Side-chain changes in a minibinder against a Chloroflexota muconolactone isomerase domain-containing protein

The starting design was an 84-residue helical minibinder, placed against a largely helical surface of its target, a muconolactone isomerase domain-containing protein from Chloroflexota. All structures and effects described here came from computation, and none was measured by experiment.

Target sequence: MLFYIKGELREQESLPVEKWLGMVASTWQLIKQLENNGKVLAGGAMIGQRAGCVIVDVDSNEELSDLLTRLPVAGYMNWEVVPLIPADTALESAKWALQQLSLAGTR

Starting binder sequence: MSEEEDREMIRRIRRRVREAGISREELRRVLEGLRNEDDEAAWAEAAMIGSKIMALLTSEEVREIGGRDFFEIMERLLERLLRE

Predicted complex (target, then binder):
Amino acid sequence: MLFYIKGELREQESLPVEKWLGMVASTWQLIKQLENNGKVLAGGAMIGQRAGCVIVDVDSNEELSDLLTRLPVAGYMNWEVVPLIPADTALESAKWALQQLSLAGTR
Amino acid sequence: MSEEEDREMIRRIRRRVREAGISREELRRVLEGLRNEDDEAAWAEAAMIGSKIMALLTSEEVREIGGRDFFEIMERLLERLLRE
């Protein structure tokens, strides 16, 4: 199951800079290990923002919840979670839709 | 989970932690650092080592350990790993 996940530091959060940087570094260290395990497919820090995003491949909503829960930054972020279909699936869906329009398109 | 299954889980995690080169002294520093909110450098170091430990856990192990966030999960785990 594919998801786009964005975490953005809530604007009202005020943290000592060393604690914030420790959480950021530890979060990216964990994300890199999840990438090595195939659970994170790609990700990065968003340039110019206190935010990051990842594409994850998990087996369930419970695993997704566990993945977010274990991130050091999780309690300080606003989260955006968007379910995805694979590009191949999106391609086949578009081809099928084009075929349906062609079959109906004599009006 | 049975008491036997729980002890086996902790033994497996302890082995992985040892094999990853994380010492018992480092485990103690993580627990103490996470509890000391006024020492920002110790807390940041504890979060860094803690993330290495967290990366060694399966989703099932995280759920069995329990906790609302990274810090509670880590504290619960470390208390059990440092027992003995």

Helix 3 of the binder supplied much of the interface, running from target Pro16 and Lys19 past Met23 and Ser26 to Gln29, Leu30 and Gln33. Binder Met54, Leu57 and Ser59 met target Arg70, while binder Arg63 in helix 4 formed a salt bridge with target Asp66. In helix 5, binder Phe70 and Phe71 rested against target Pro72. Below, residues belong to the binder unless assigned to the target. Each variant was built on and compared with the running best, initially the starting design.

(1) As a result of p.Trp43Tyr + p.Met54Ile, predicted affinity decreased. In helix 3, Trp43 had lain against target Lys19 and Met23, and Met54 against target Leu30 and Arg70. The variant could not be placed reliably on the target. A smaller ring and a shorter, branched side chain may have covered these surfaces less well, but their effects were not separable.

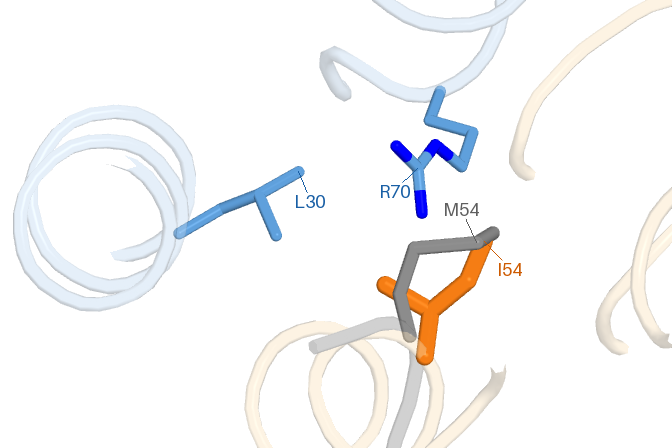
Close-up of p.Met54Ile with target Leu30 and Arg70, showing the old side chain in gray, the new one in orange and target residues in blue. Only one of the repeated predictions is pictured each time, with dashes for its possible hydrogen bonds; the text follows the consensus of the predictions, so the two can differ.

(2) With p.Ala55Leu + p.Ile73Val introduced, the modelled affinity for the target fell. Ala55 in helix 3 had sat against target Gln33, while Ile73 in helix 5 only grazed target Thr69. No dependable binding mode emerged. Leucine may have crowded a spot suited to a methyl group, or valine may have loosened the binder's own packing.

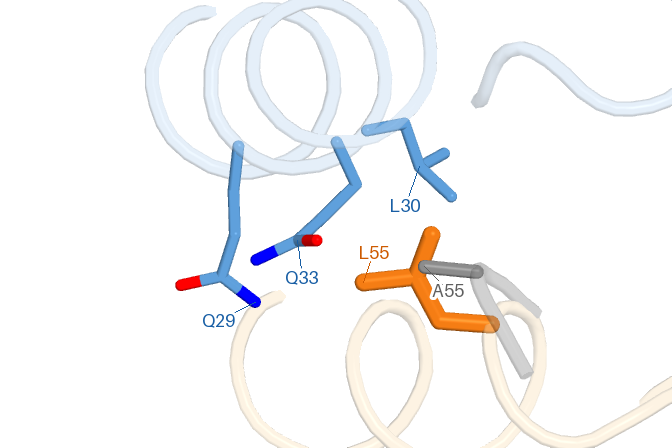
Close-up of p.Ala55Leu with target Gln29, Leu30 and Gln33.

(3) For p.Ala44Arg + p.Phe71Met, the prediction was weaker binding. Ala44 in helix 3 had lightly touched target Glu18 and Gly22, and Phe71 had rested on target Pro72. Arginine could in principle pair with the glutamate, but the complex was too uncertain to show this. Added bulk at position 44 and loss of the ring at 71 were both possible causes.

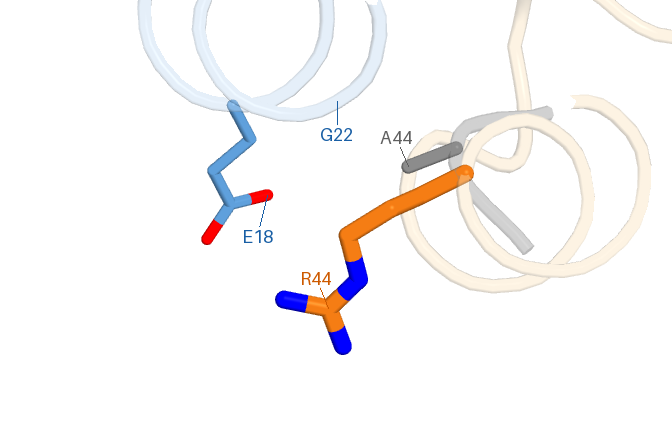
Close-up of p.Ala44Arg with target Glu18 and Gly22.

(4) The next variant carried p.Glu37Tyr + p.Phe71Leu, and its computed affinity worsened. Glu37, in the loop before helix 3, had been in marginal contact with target Lys19. The mutations removed a negative charge near that lysine and the aromatic ring beside target Pro72. With no trustworthy arrangement to inspect, neither could be singled out.

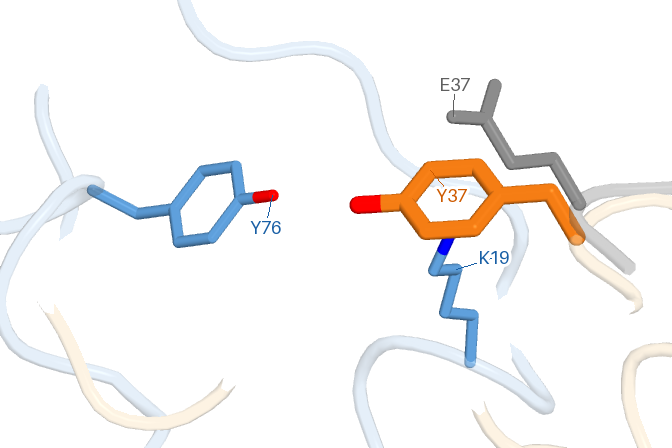
Close-up of p.Glu37Tyr with target Lys19 and Tyr76.

(5) Once the binder acquired p.Met48Phe + p.Ile73His, the complex was predicted to be less stable. Met48 in helix 3 had lain along target Ala25 and Ser26, with a backbone hydrogen bond to target Gln29, whereas Ile73 was peripheral. The variant's position on the target was unresolved. A rigid ring may have fitted less readily than flexible methionine, and polar histidine may have disturbed helix 5.

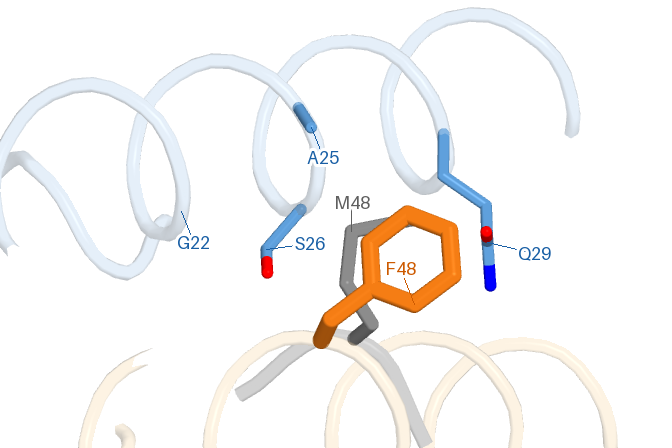
Close-up of p.Met48Phe with target Gly22, Ala25, Ser26 and Gln29.

(6) Predicted affinity for p.Ala47Thr + p.Lys52Arg + p.Arg68Ile was essentially unaltered. Ala47 in helix 3 had only brushed target Gly22 and Ser26. Threonine packed against target Ser26 and Pro72 and made a backbone hydrogen bond to the serine. Arg52 kept the lysine's contact with target Gln29, and loop position 68 stayed at the fringe of target Thr69. Hydrogen bonds also appeared from Met48 to target Ser26 and from Ser59 to target Asp66. These additions brought no net benefit, and the starting design remained the running best.

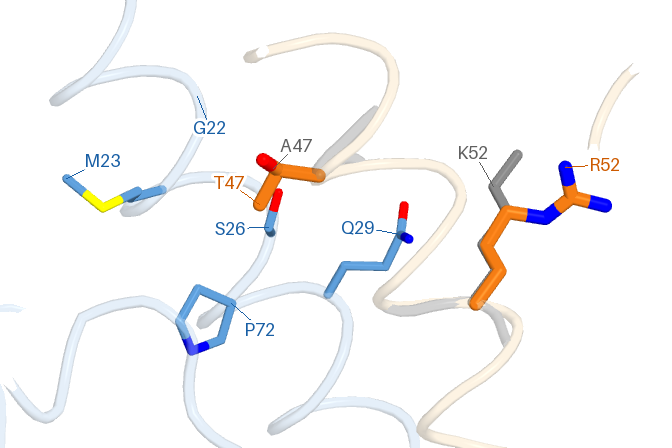
Close-up of p.Ala47Thr + p.Lys52Arg with target Gly22, Met23, Ser26, Gln29 and Pro72.

(7) As a result of p.Ala47Val, predicted affinity increased. Where alanine had scarcely reached the target, valine packed against target Met23 and Pro72 and made a backbone hydrogen bond to target Ser26. Glu37 gained a backbone hydrogen bond to target Lys19, and Ser51 met target Leu30. Met48 lost its packing on target Ser26 and its bond to target Gln29, and Ser51 lost its bond to the target Ser26 backbone. Valine probably filled a small nonpolar space, which threonine, similar in shape but bearing a hydroxyl, may have suited less well. This variant became the running best.

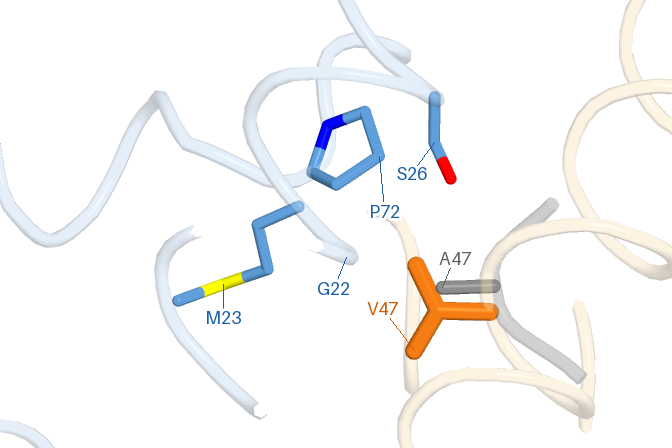
Close-up of p.Ala47Val with target Gly22, Met23, Ser26 and Pro72.

(8) With p.Trp43Tyr introduced alone, modelled affinity fell sharply. The tryptophan had covered target Lys19 and Met23, and without it no reliable complex was obtained. Its broad indole ring probably spanned the lysine's aliphatic stem and the methionine in a way that tyrosine could not, consistent with variant 1.

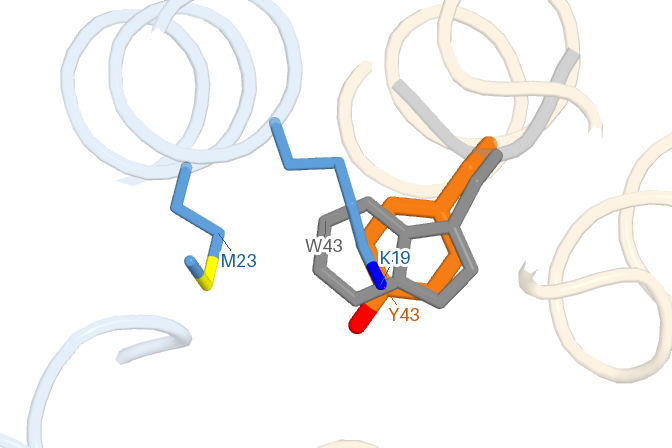
Close-up of p.Trp43Tyr with target Lys19 and Met23.

(9) For p.Ala41Arg + p.Asp69Asn, the prediction was no appreciable change in binding. Ala41 in helix 3 had been almost out of reach of target Glu18, whereas arginine lay against it and formed a salt bridge. Loop position 69 still only skimmed target Thr69. An exposed ion pair may have gained little in competition with water. The mutations were not kept.

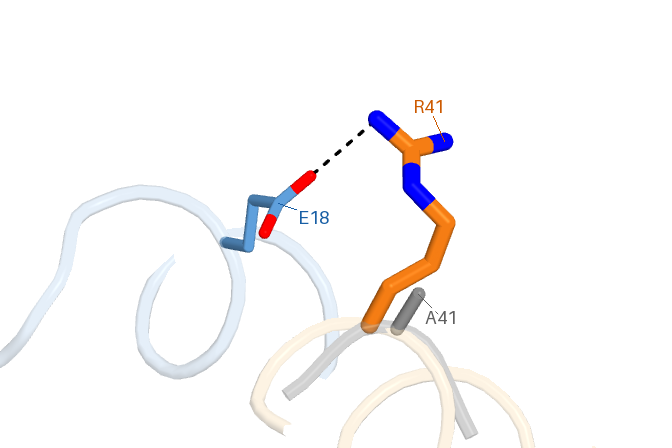
Close-up of p.Ala41Arg with target Glu18.

(10) The next variant carried p.Ser51His + p.Leu57Trp, and its computed affinity worsened greatly. Ser51 in helix 3 had fitted against target Ser26 and Leu30 and hydrogen-bonded to target Gln29. Leu57, in the following loop, had made a backbone hydrogen bond to target Arg70. The variant had no well-defined placement. Histidine may have been too large for the close approach of the helices, although tryptophan could also have distorted the loop.

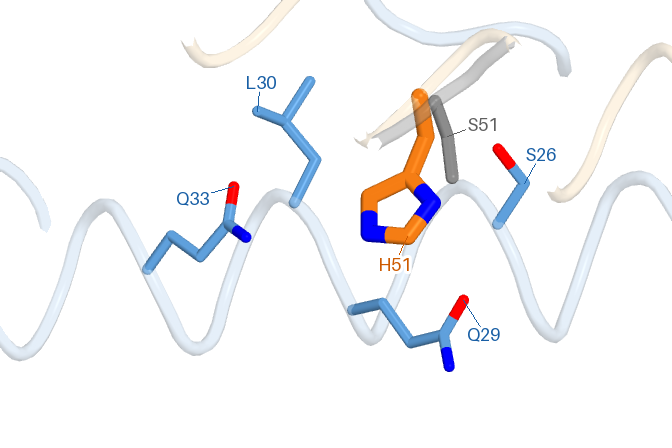
Close-up of p.Ser51His with target Ser26, Gln29, Leu30 and Gln33.

(11) Once the binder acquired p.Val62Ile, the complex was predicted to be about as stable as before. The extra carbon turned a glancing contact between this helix 4 position and target Arg70 into direct packing, and Ser59 came to rest on target Asp66. The added surface was apparently too small to matter alone, and the running best stood.

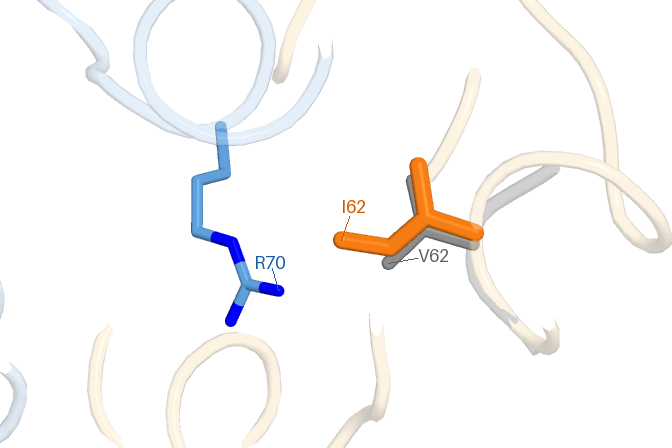
Close-up of p.Val62Ile with target Arg70.

(12) Predicted affinity for p.Thr58Gly + p.Phe71Leu + p.Ile73Val was severely compromised. All three positions had been marginal in the running best: loop residue Thr58 near target Arg70, Phe71 near target Met23, Pro72 and Tyr76, and Ile73 near target Thr69. Such light contacts did not explain the loss of a credible binding mode. A more flexible loop and smaller helix 5 side chains may have undermined the binder's own shape.

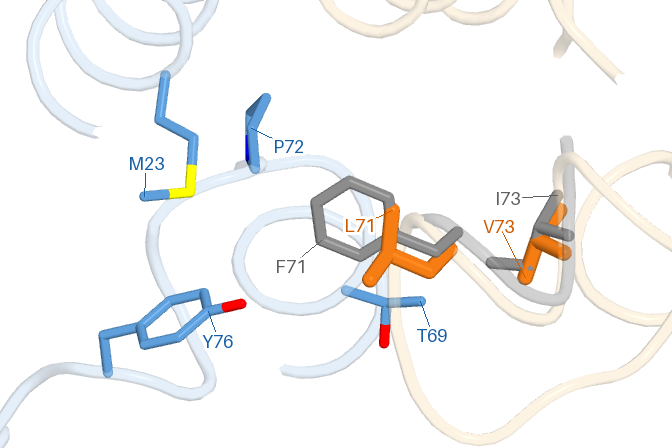
Close-up of p.Phe71Leu + p.Ile73Val with target Met23, Thr69, Pro72 and Tyr76.

(13) As a result of p.Asp69Phe, predicted affinity decreased steeply. The loop aspartate had hardly met target Thr69, whereas phenylalanine packed against target Ala74 and Gly75, so the contacts did not account for the decline. Aspartate and asparagine, which was tolerated in variant 9, can both stabilize turns and helix starts. Phenylalanine may have removed such support just before helix 5.

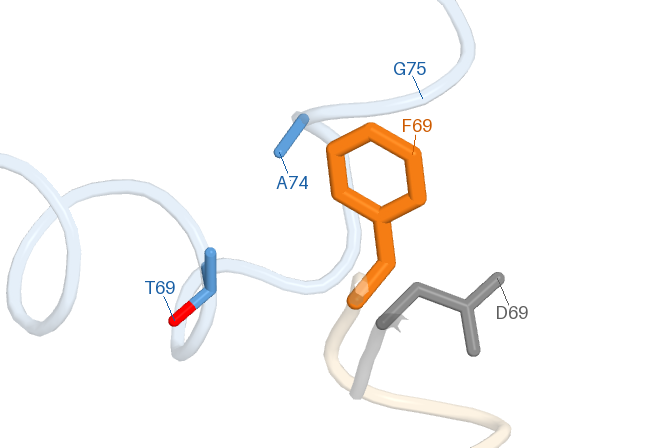
Close-up of p.Asp69Phe with target Thr69, Ala74 and Gly75.

(14) With p.Val47Gln + p.Met48Asn + p.Phe71Val introduced, modelled affinity fell by a wide margin. Val47 had packed against target Met23 and Pro72, both it and Met48 had made backbone hydrogen bonds to target Ser26, and Phe71 had been peripheral. The variant could not be docked with confidence. Polar amides probably suited this partly nonpolar patch poorly, though the smaller residue at 71 may have contributed.

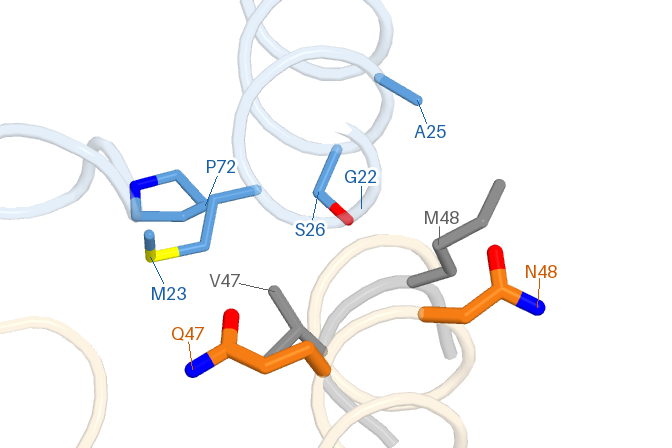
Close-up of p.Val47Gln + p.Met48Asn with target Gly22, Met23, Ala25, Ser26 and Pro72.

(15) For p.Glu37Gly + p.Phe71Leu, the prediction was weaker binding. Glycine kept the backbone hydrogen bond to target Lys19, but Leu71 made no persistent target contact. Val47 lost its packing against target Met23 and Pro72 and its bond to target Ser26. It lay instead against target Gly22 and Ser26, and Met48 also met that serine. The shift suggested that Phe71 helped to seat Val47, although an effect of glycine could not be excluded.

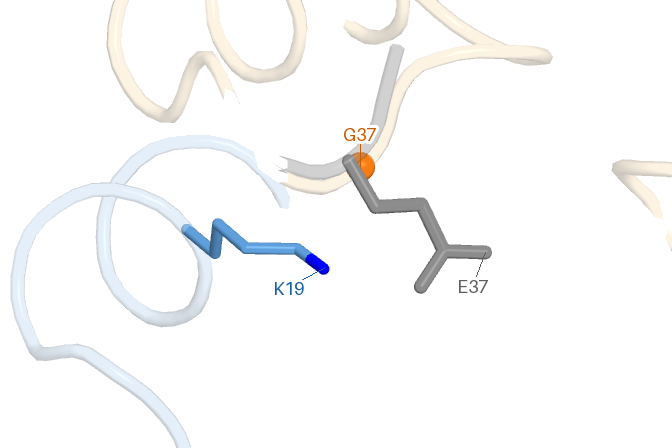
Close-up of p.Glu37Gly with target Lys19.

(16) The next variant carried p.Ser51Ala + p.Val62Ile, and its computed affinity improved. Ala51 retained the packing against target Ser26 and Leu30 while giving up the hydrogen bond to target Gln29. Ile62 packed against target Arg70 and Ser59 against target Asp66, as in variant 11. Because p.Val62Ile alone had been neutral, alanine probably made the difference, by itself or in combination. It favors helix formation and places no hydroxyl beside the target's leucine. Both mutations entered the running best.

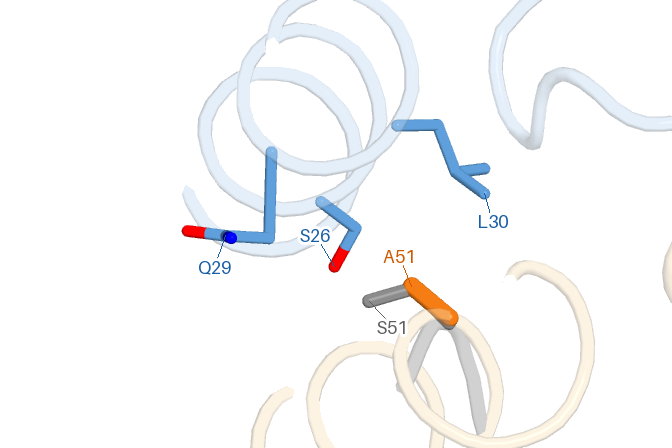
Close-up of p.Ser51Ala with target Ser26, Gln29 and Leu30.

(17) Once the binder acquired p.Arg68Lys, the complex was predicted to be about as stable as before. Both side chains were positively charged, and both made only passing contact with target Thr69. This loop position appeared to contribute little, and the running best was retained.

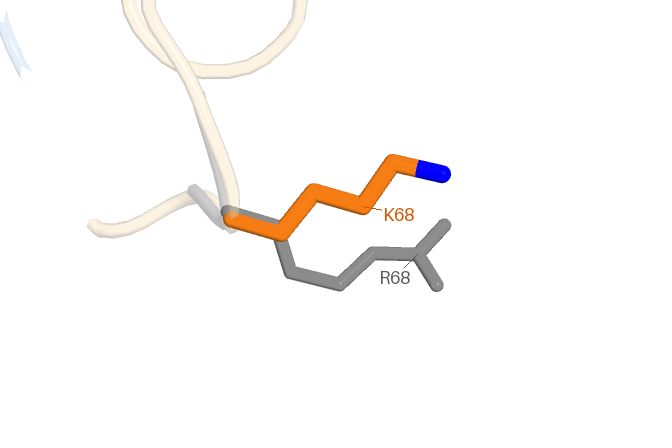
Close-up of p.Arg68Lys, with no target residue near enough to be drawn.

(18) Predicted affinity for p.Ala44Trp + p.Ala51Leu + p.Arg63Lys was heavily compromised. Ala44 had lain near target Glu18 and Gly22, Ala51 against target Ser26 and Leu30, and Arg63 in a salt bridge with target Asp66. No convincing complex was found. The larger side chains may have held helix 3 away from the target, in keeping with variants 3 and 10, and lysine may have paired less well with the aspartate.

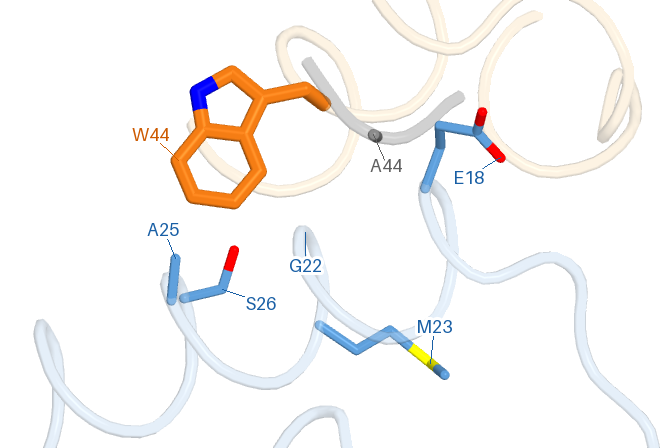
Close-up of p.Ala44Trp with target Glu18, Gly22, Met23, Ala25 and Ser26.

(19) As a result of p.Ala41Arg + p.Ile62Leu + p.Arg68Lys, predicted affinity increased. Arg41 reached target Glu18, this time without a salt bridge. Leu62 packed against both target Asp66 and Arg70, where isoleucine had engaged only the latter, and Lys68 remained peripheral. Met54 gained a backbone hydrogen bond to target Arg70, while Ser59 lost its packing on target Asp66. The earlier neutral results involving Arg41 and Lys68 made leucine a plausible contributor, but no variant isolated it. All three mutations were kept.

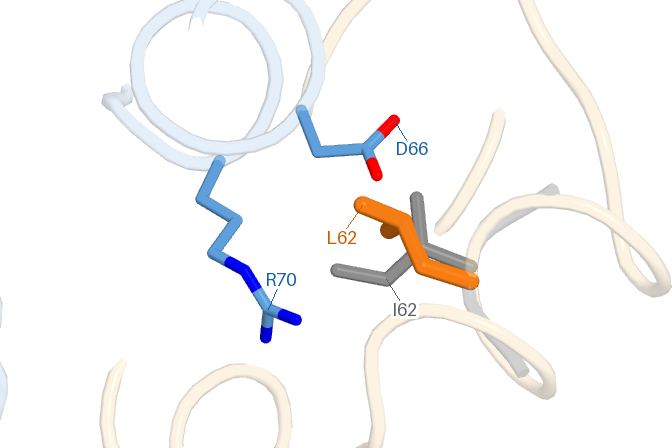
Close-up of p.Ile62Leu with target Asp66 and Arg70.

Variant 19 was the best design overall, with a confidently modelled interface and predicted binding far better than that of the starting design. Its net changes were p.Ala41Arg + p.Ala47Val + p.Ser51Ala + p.Val62Leu + p.Arg68Lys.

Final binder sequence: MSEEEDREMIRRIRRRVREAGISREELRRVLEGLRNEDDERAWAEAVMIGAKIMALLTSEELREIGGKDFFEIMERLLERLLRE

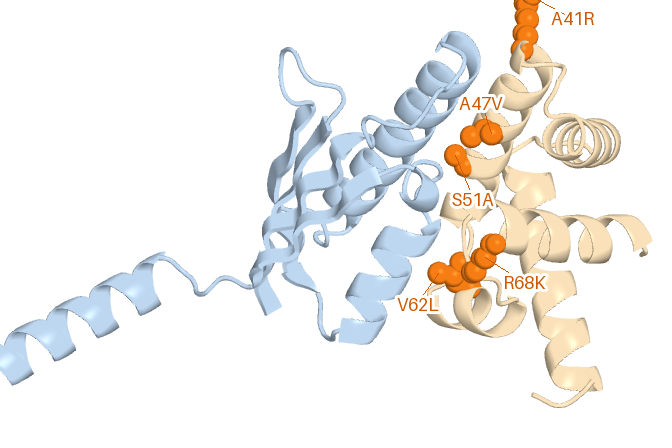
The whole final complex, with the target in pale blue, the binder in pale orange and side chains that differ from the start as orange spheres.

Taken together, the predictions favored a closely seated helix 3 with nonpolar side chains matched to the available space: tryptophan at 43 over target Lys19 and Met23, valine at 47 between target Met23 and Pro72, and alanine at 51 against target Ser26 and Leu30. The first two were supported by single mutations. Around target Asp66 and Arg70, the favored design combined nonpolar Met54 and Leu62, backbone hydrogen bonds from Met54 and Leu57, and the Arg63 salt bridge. Phe70, never varied, packed against target Arg70 and Pro72 and joined backbones with target Thr69. Glu37, Glu40 and Arg41 lined the edge formed by target Pro16, Glu18 and Lys19.

The predictions disfavored tyrosine at 43 and phenylalanine at 69. Variants with larger residues at 44, 51 or 55, polar amides at 47 and 48, or any replacement of Phe71 or Ile73 also fared worse, although these changes were only examined in combination. Added hydrogen bonds and salt bridges did not reliably improve predicted binding, which appeared to depend more on a close nonpolar fit.